# Shaping a minibinder for a VapC toxin, swap by swap

The target was a VapC family toxin from a type II toxin-antitoxin system of Methanobrevibacter woesei.

Target sequence: MIFLDSSYLIALMLKQDRNYKKASDLKTTIFNERIIINNTVLSEVLNSFNKYNSPNLEHNVNNMFKFDIDYLTEQDYKKALTYYRYYNTAINFSDCTILVTMNKYNTDKIVSFDSDFNKIKGIINISF

Starting minibinder, 63 residues: VPADSPEGRRERRRRLVAEIIRLMDELIAAGDKDVDRFRILAEIQANRDAAGLERLIRRLRAR

Predicted complex (target, then binder):
Amino acid sequence: MIFLDSSYLIALMLKQDRNYKKASDLKTTIFNERIIINNTVLSEVLNSFNKYNSPNLEHNVNNMFKFDIDYLTEQDYKKALTYYRYYNTAINFSDCTILVTMNKYNTDKIVSFDSDFNKIKGIINISF
Amino acid sequence: VPADSPEGRRERRRRLVAEIIRLMDELIAAGDKDVDRFRILAEIQANRDAAGLERLIRRLRAR
């Protein structure tokens, strides 16, 4: 199982993204595995759609709902706060929610172009 | 490797996923507006068996 960060998904969609080629080259390796995202990643990807000048926004939004999505509970946000305090706010709160989902689904594998995940002990960032 | 073994099923899935991604990328590059990356990649995850992936290939080839 692999968690997909928003930076990977955005790079797949945006030909002008500096990581477009790298994201494209990883598709087959990644999508042979089970994939999980959370509602933090969902919101970040949806927010990026203003960069595409997409002609069918509703269609693109509906396609995101076809992924397996961990919808975080209040208790999950409290757990994210414990990560946030543990890292002394050096990892932003949104990324702490990703750690919550990864722990819930028993995965140590992420695909992210954010180097901050390379600094977390016990996390394997496949893009690096 | 026997085709119905766990290893044979994993190898067949790898080939089918690679073909789907190839077809998807070609259709998008050719300007097919009805082919969406997130939908196709999500359908790969939803289709755990070869039959579902083969139906997706036939659908993409018919475009």

The site was a largely helical surface where the target's hydrophobic L12, M13, F31, M64 and F67 lay alongside charged K27, K66 and D68 and a loop running from E33 to I35. The binder met it with two helices.

None of these binders was made or tested, so all structures and outcomes are computed predictions. Each step applied one or more swaps to the best design so far, called the reference.

## 1. A18G + I21Y + D36E + L41Q

In the binder's first helix, A18 grazed target T28, and I21 rested against K27 and T28. Binder loop residue D36 hydrogen-bonded to target N63, while L41, in the second helix, touched target L12 and F31.

The mutant's predicted binding was greatly diminished, and the reference stood. No reliable bound arrangement emerged. Putting polar glutamine against a hydrophobic patch may have hurt, as may the helix-loosening glycine, but the swaps were not separated.

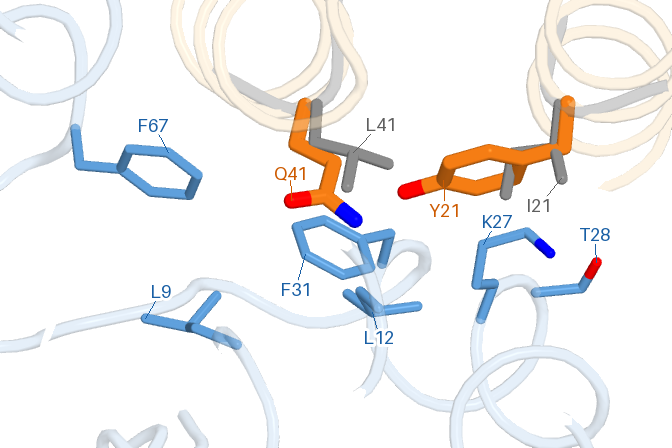
L41Q and I21Y overlaid on the earlier pose, with old side chains gray, new ones orange and target residues, including L12, K27, T28 and F31, blue. Only one of the repeated predictions is pictured each time, with dashes for its possible hydrogen bonds; the text goes by what most predictions agree on, which may be fewer bonds.

## 2. L41A + A42I + Q45D + R48K

Binder L41 touched target L12 and F31, and A42 sat against target K66 and F67. Binder Q45 hydrogen-bonded to the target backbone at F31, E33 and I35, while loop residue R48 formed a salt bridge with target D68.

With these swaps, binding was predicted to be poorer, so they were dropped. The binder moved to another surface, with I42 against target Y86 and Y87, and A41 and D45 against target K121, the aspartate forming a salt bridge. Losing leucine's bulk and glutamine's hydrogen-bond donor plausibly weakened the original anchorage.

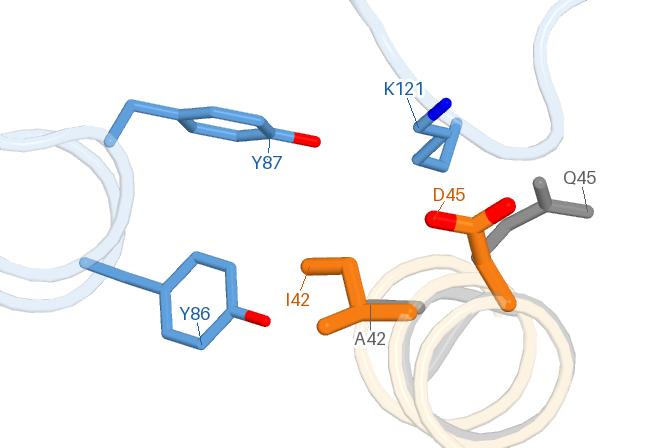
Q45D and A42I near target Y86, Y87 and K121, with the old binder overlaid on the new pose.

## 3. L41F

Here only binder L41, the neighbor of target L12 and F31, changed. The substitution sharply reduced predicted affinity and was discarded. The binder could not be placed with confidence. Perhaps the rigid ring was hard to accommodate among this particular design's surrounding side chains.

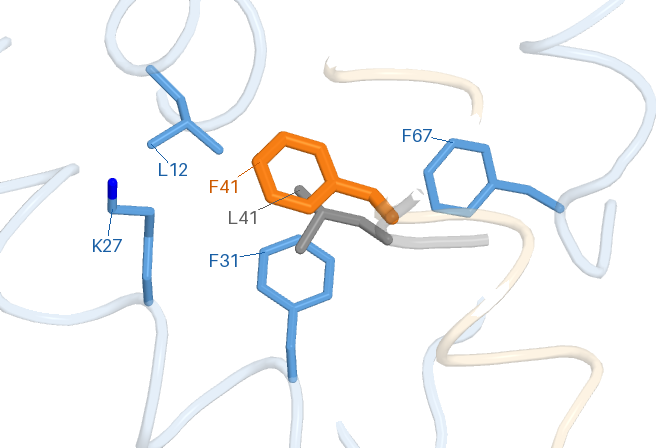
L41F beside target L12, K27, F31 and F67.

## 4. R13P

R13, in the binder's first helix, only brushed target F31 and N32. R13P was expected to leave the binder holding on less tightly, and was not kept. The binding geometry became uncertain. Proline lacks the backbone NH that a helix uses for hydrogen bonding, so a disturbed helix seemed a likelier cause than lost contact.

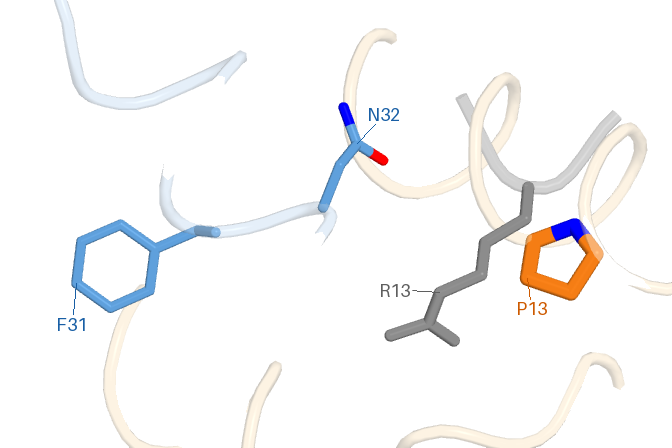
R13P near target F31 and N32.

## 5. L41R

This swap put arginine where binder L41 met target L12 and F31. When introduced, it severely impaired modelled binding, so leucine stayed. No convincing complex formed, probably because stripping water from a charged group to place it against hydrophobic side chains is costly.

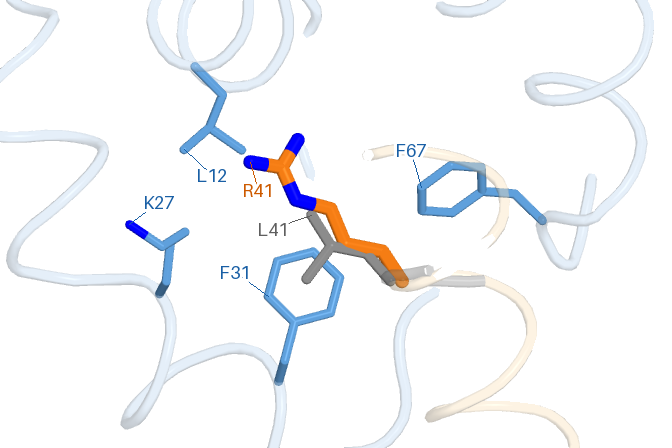
L41R overlaid on the earlier pose, beside target L12, K27, F31 and F67.

## 6. R39Y

R39, in the binder's second helix, lay against target N63 and near the like charge of target K66. The mutant showed diminished predicted binding and was set aside.

Y39 touched target N63 and K66, binder V17 reached target F31, and binder E43 gained a salt bridge to K66. These apparently favorable contacts did not explain the decline.

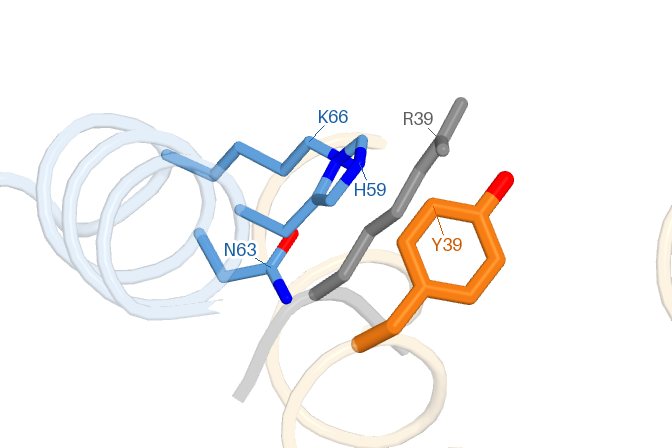
R39Y with target H59, N63 and K66.

## 7. V17I

V17, in the binder's first helix, rested on target N32. With isoleucine there, binding was predicted to be far better, and this design became the reference.

I17 touched target F31 as well as N32, and binder I21 and M24 also met F31. Binder R37 gained target S24 but lost its hydrogen bond to the L12 backbone, while binder R14 and R39 drew back from target N32 and N63, respectively. The extra carbon probably helped the first helix close around the F31 ring.

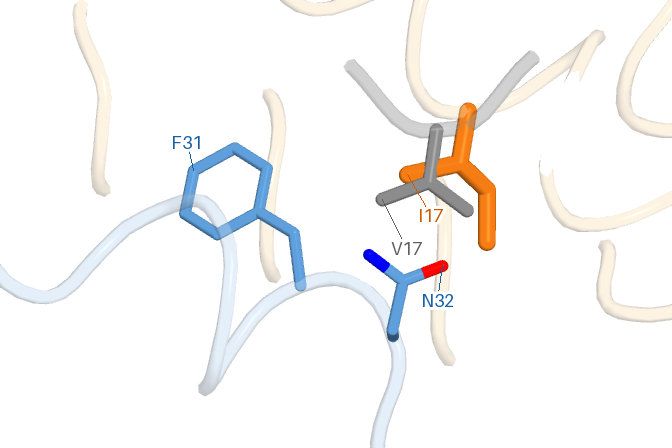
V17I against target F31 and N32.

## 8. D25E + F38K + L41Y + R48N

Binder D25 and R48 formed salt bridges with target K27 and D68, respectively. In the second helix, F38 nestled among target L9, M13, N63, M64 and F67, and L41 now touched target I30, F31 and F67.

The substitutions greatly reduced computed affinity and were rejected. There was no trustworthy placement to inspect. Lysine in the hydrophobic pocket of binder F38 was a plausible culprit, though any of the swaps could have contributed.

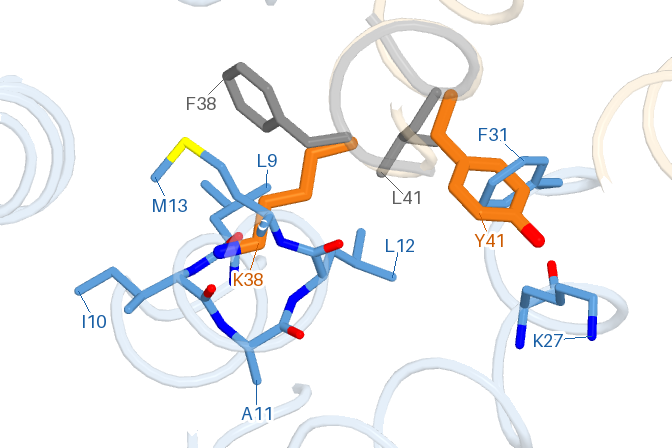
L41Y and F38K overlaid on the earlier pose, near target L9, L12, M13, K27 and F31.

## 9. K33D

K33, in the loop between the binder's helices, had no lasting contact with the target. Reversing its charge was predicted to leave the binder attached much less tightly, and the reference held.

D33 made no steady contact either, but binder I21 and M24 lost target F31, and R37 lost target S24. Binder R14 and R39 returned to their starting partners. The loop may have influenced how the helices sat in this design, undoing part of the rearrangement that came with V17I.

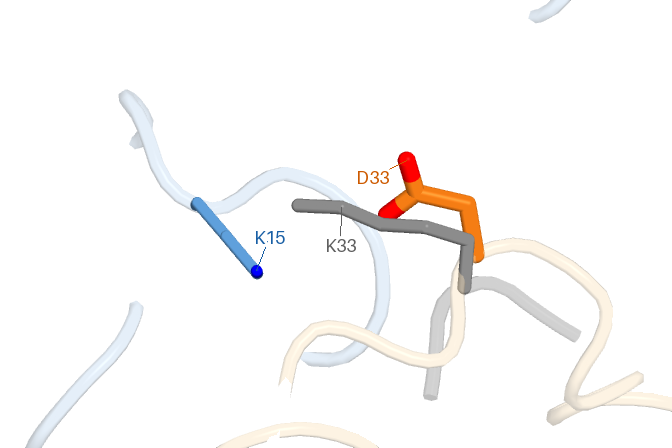
K33D with target K15.

## 10. I28E + R37W + F38L + R39Y

I28, in the binder's first helix, had no steady target partner. In the second, R37 touched target L12 and hydrogen-bonded to Y20 and S24, close to positively charged K27. Binder F38 filled the pocket around target M13, M64 and F67, and R39 grazed target N63.

Introduced together, the swaps improved predicted binding, and all four joined V17I in the new reference.

E28 hydrogen-bonded to target Y20, and W37 lay against target L12, K27 and F31. L38 met target M13, F49, M64 and F67, and Y39 reached target H59 and N63. Binder E43 gained a salt bridge to target K66, although M24 lost target K27 and F31. Broader packing and less charge repulsion may have helped, but no single swap could take the credit. R39Y alone had been unfavorable in step 6.

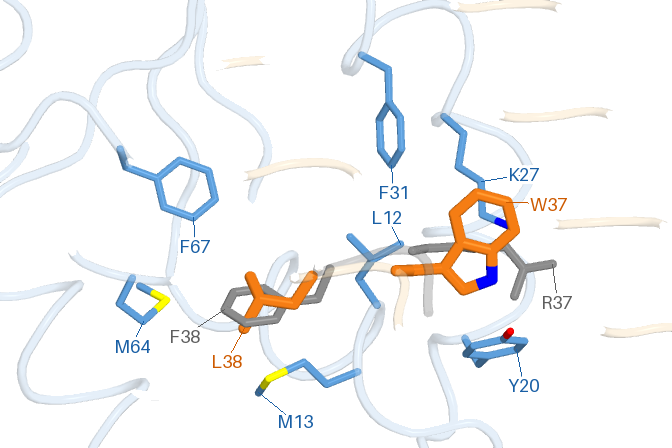
F38L and R37W among target L12, M13, Y20, K27, F31, M64 and F67.

## 11. K33D

In the new reference, binder K33 still lacked a steady target partner. This time the mutant's predicted binding was roughly preserved, and the reference was unchanged. D33 also stayed clear of the target. The contrast with step 9 suggested that the revised interface was less sensitive to this loop.

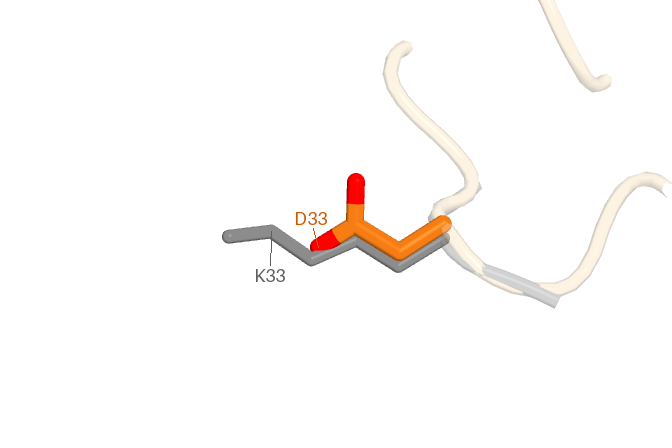
K33D, with no target residue near enough to be drawn.

## 12. I17Q + E28M + Q45L + R48G

Binder I17 touched target F31 and N32, and E28 hydrogen-bonded to target Y20. Binder Q45 held the target backbone at E33 and I35, and R48 paired with target D68.

With these swaps made, binding was expected to be far poorer, and none was retained. No dependable binding mode appeared. The new side chains at 28, 45 and 48 could not supply the old polar bonds, and position 17 became less hydrophobic, so several losses may have added up.

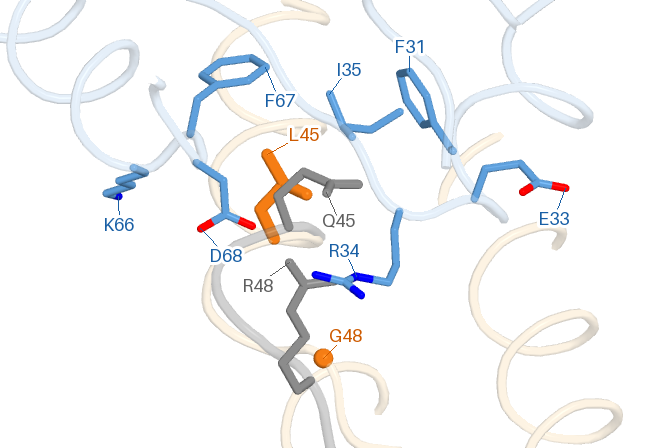
Q45L and R48G near target E33, R34, I35, F67 and D68.

## 13. I17L + D25N + E28D + I44R

Binder I17 and second-helix I44 both touched target F31, with I17 also reaching N32. Binder D25 paired with target K27, and E28 with target Y20. The substitutions strongly reduced predicted affinity and were dropped.

L17 and R44 still touched target F31, but L17 no longer reached N32. N25 merely brushed target T28, and D28 took over the K27 salt bridge, leaving Y20. Binder W37 lost target F31, and L41 shifted from target L12 toward I30 and I35. Changes in side-chain shape and charge probably unsettled the packing together.

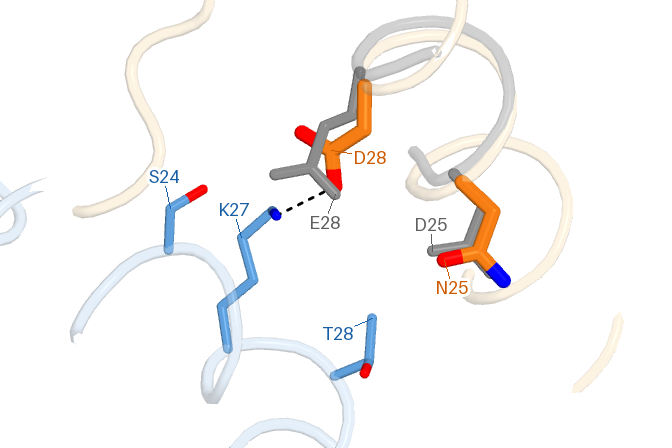
E28D and D25N near target S24, K27 and T28, with the old binder overlaid on the new pose.

## 14. L41F

Binder L41 now sat against target L12, F31 and F67. Introduced into this reference, L41F had essentially no effect on modelled binding, so leucine remained.

F41 kept those partners and added target L4, L9, I30 and I35, while binder I40 lost target F31. The swaps adopted since step 3 apparently let the ring fit, but its wider reach brought no predicted advantage.

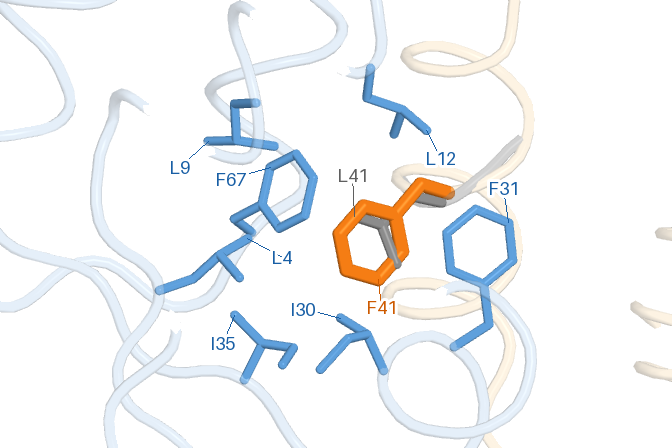
L41F among target L4, L9, L12, I30, F31, I35 and F67.

## 15. D32N

Binder loop residue D32 made no persistent target contact. D32N was predicted to leave the binder holding about as tightly, and was not adopted. The asparagine found no partner either, suggesting that this charge mattered little here.

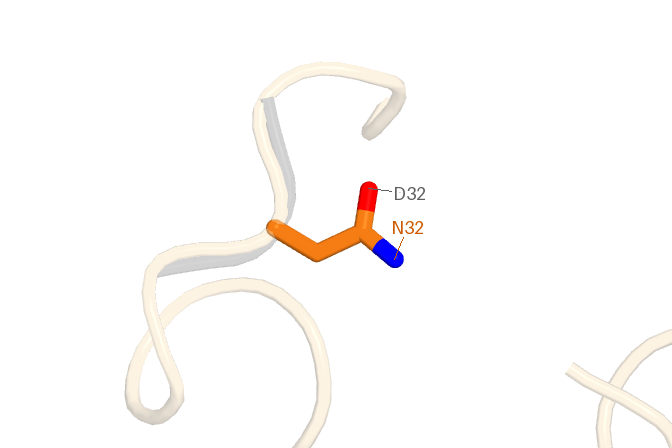
D32N, with no target residue in drawing range.

## 16. W37Q

Binder W37 lay across target L12, K27 and F31. The mutant's computed binding was diminished, so tryptophan stayed.

Q37 hydrogen-bonded to target Y20, S24, K27 and the L12 backbone, but did not reach F31. Binder I40 also lost F31, though M24 regained it. The new hydrogen bonds, which compete with water, probably could not repay the loss of the broad aromatic surface.

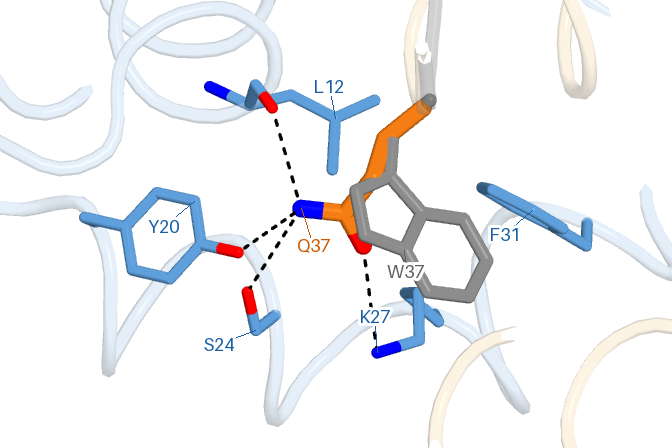
W37Q beside target L12, Y20, S24, K27 and F31.

## 17. I17S + L38M + L41E + A42P

Binder I17 touched target F31 and N32, and L38 occupied the pocket around target M13 and M64. Binder L41 met target L12, F31 and F67, while A42 sat against target N63, K66 and F67.

With these swaps, binding was predicted to be much poorer, and the reference stood. The binder had no well-defined position on the target. A charge facing the hydrophobic patch and a proline inside the second helix were both plausible causes.

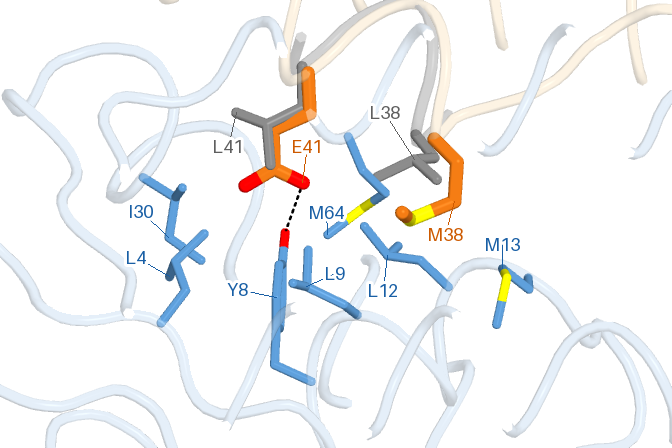
L38M and L41E near target L4, L9, L12, M13, I30 and M64.

## What this target wants from a binder

The best design came from step 10. It carried V17I + I28E + R37W + F38L + R39Y, had a confidently modelled interface, and was predicted to bind far better than the start.

Final sequence: VPADSPEGRRERRRRLIAEIIRLMDELEAAGDKDVDWLYILAEIQANRDAAGLERLIRRLRAR

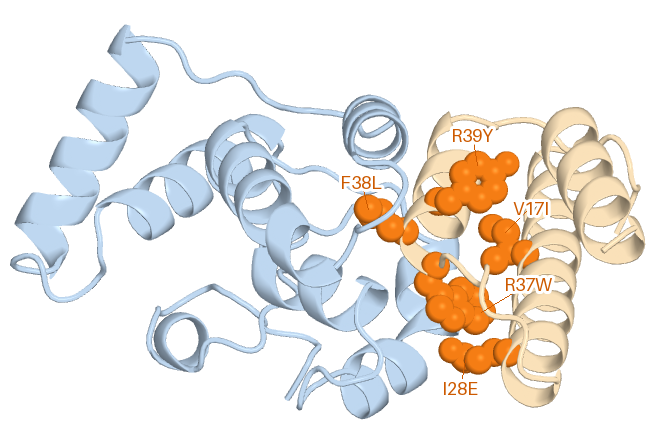
The final complex, with the target pale blue, the binder pale orange and side chains that differ from the start as orange spheres.

The predictions favored hydrophobic cover for target F31, supplied by binder I17, I21, W37, I40, L41 and I44. Single swaps supported isoleucine over valine at 17 and tryptophan over glutamine at 37. Leucine suited 41, where phenylalanine was tolerated only in the later design. Binder L38 filled the pocket at target M13, F49, M64 and F67, with Y39 and small A42 nearby, though L38 and Y39 were favored only as part of a group.

Around that core, the favored design matched polar partners: binder D25 with target K27, E43 with target K66, R48 with target D68, E28 with target Y20, and Q45 with the target backbone at E33 and I35. Their separate contributions were not isolated.

The predictions argued against proline in the helices, charged or polar residues in the hydrophobic core, and removing several polar anchors at once. They also favored judging each swap in its setting, since L41F and K33D were each very costly in one design and about neutral in another.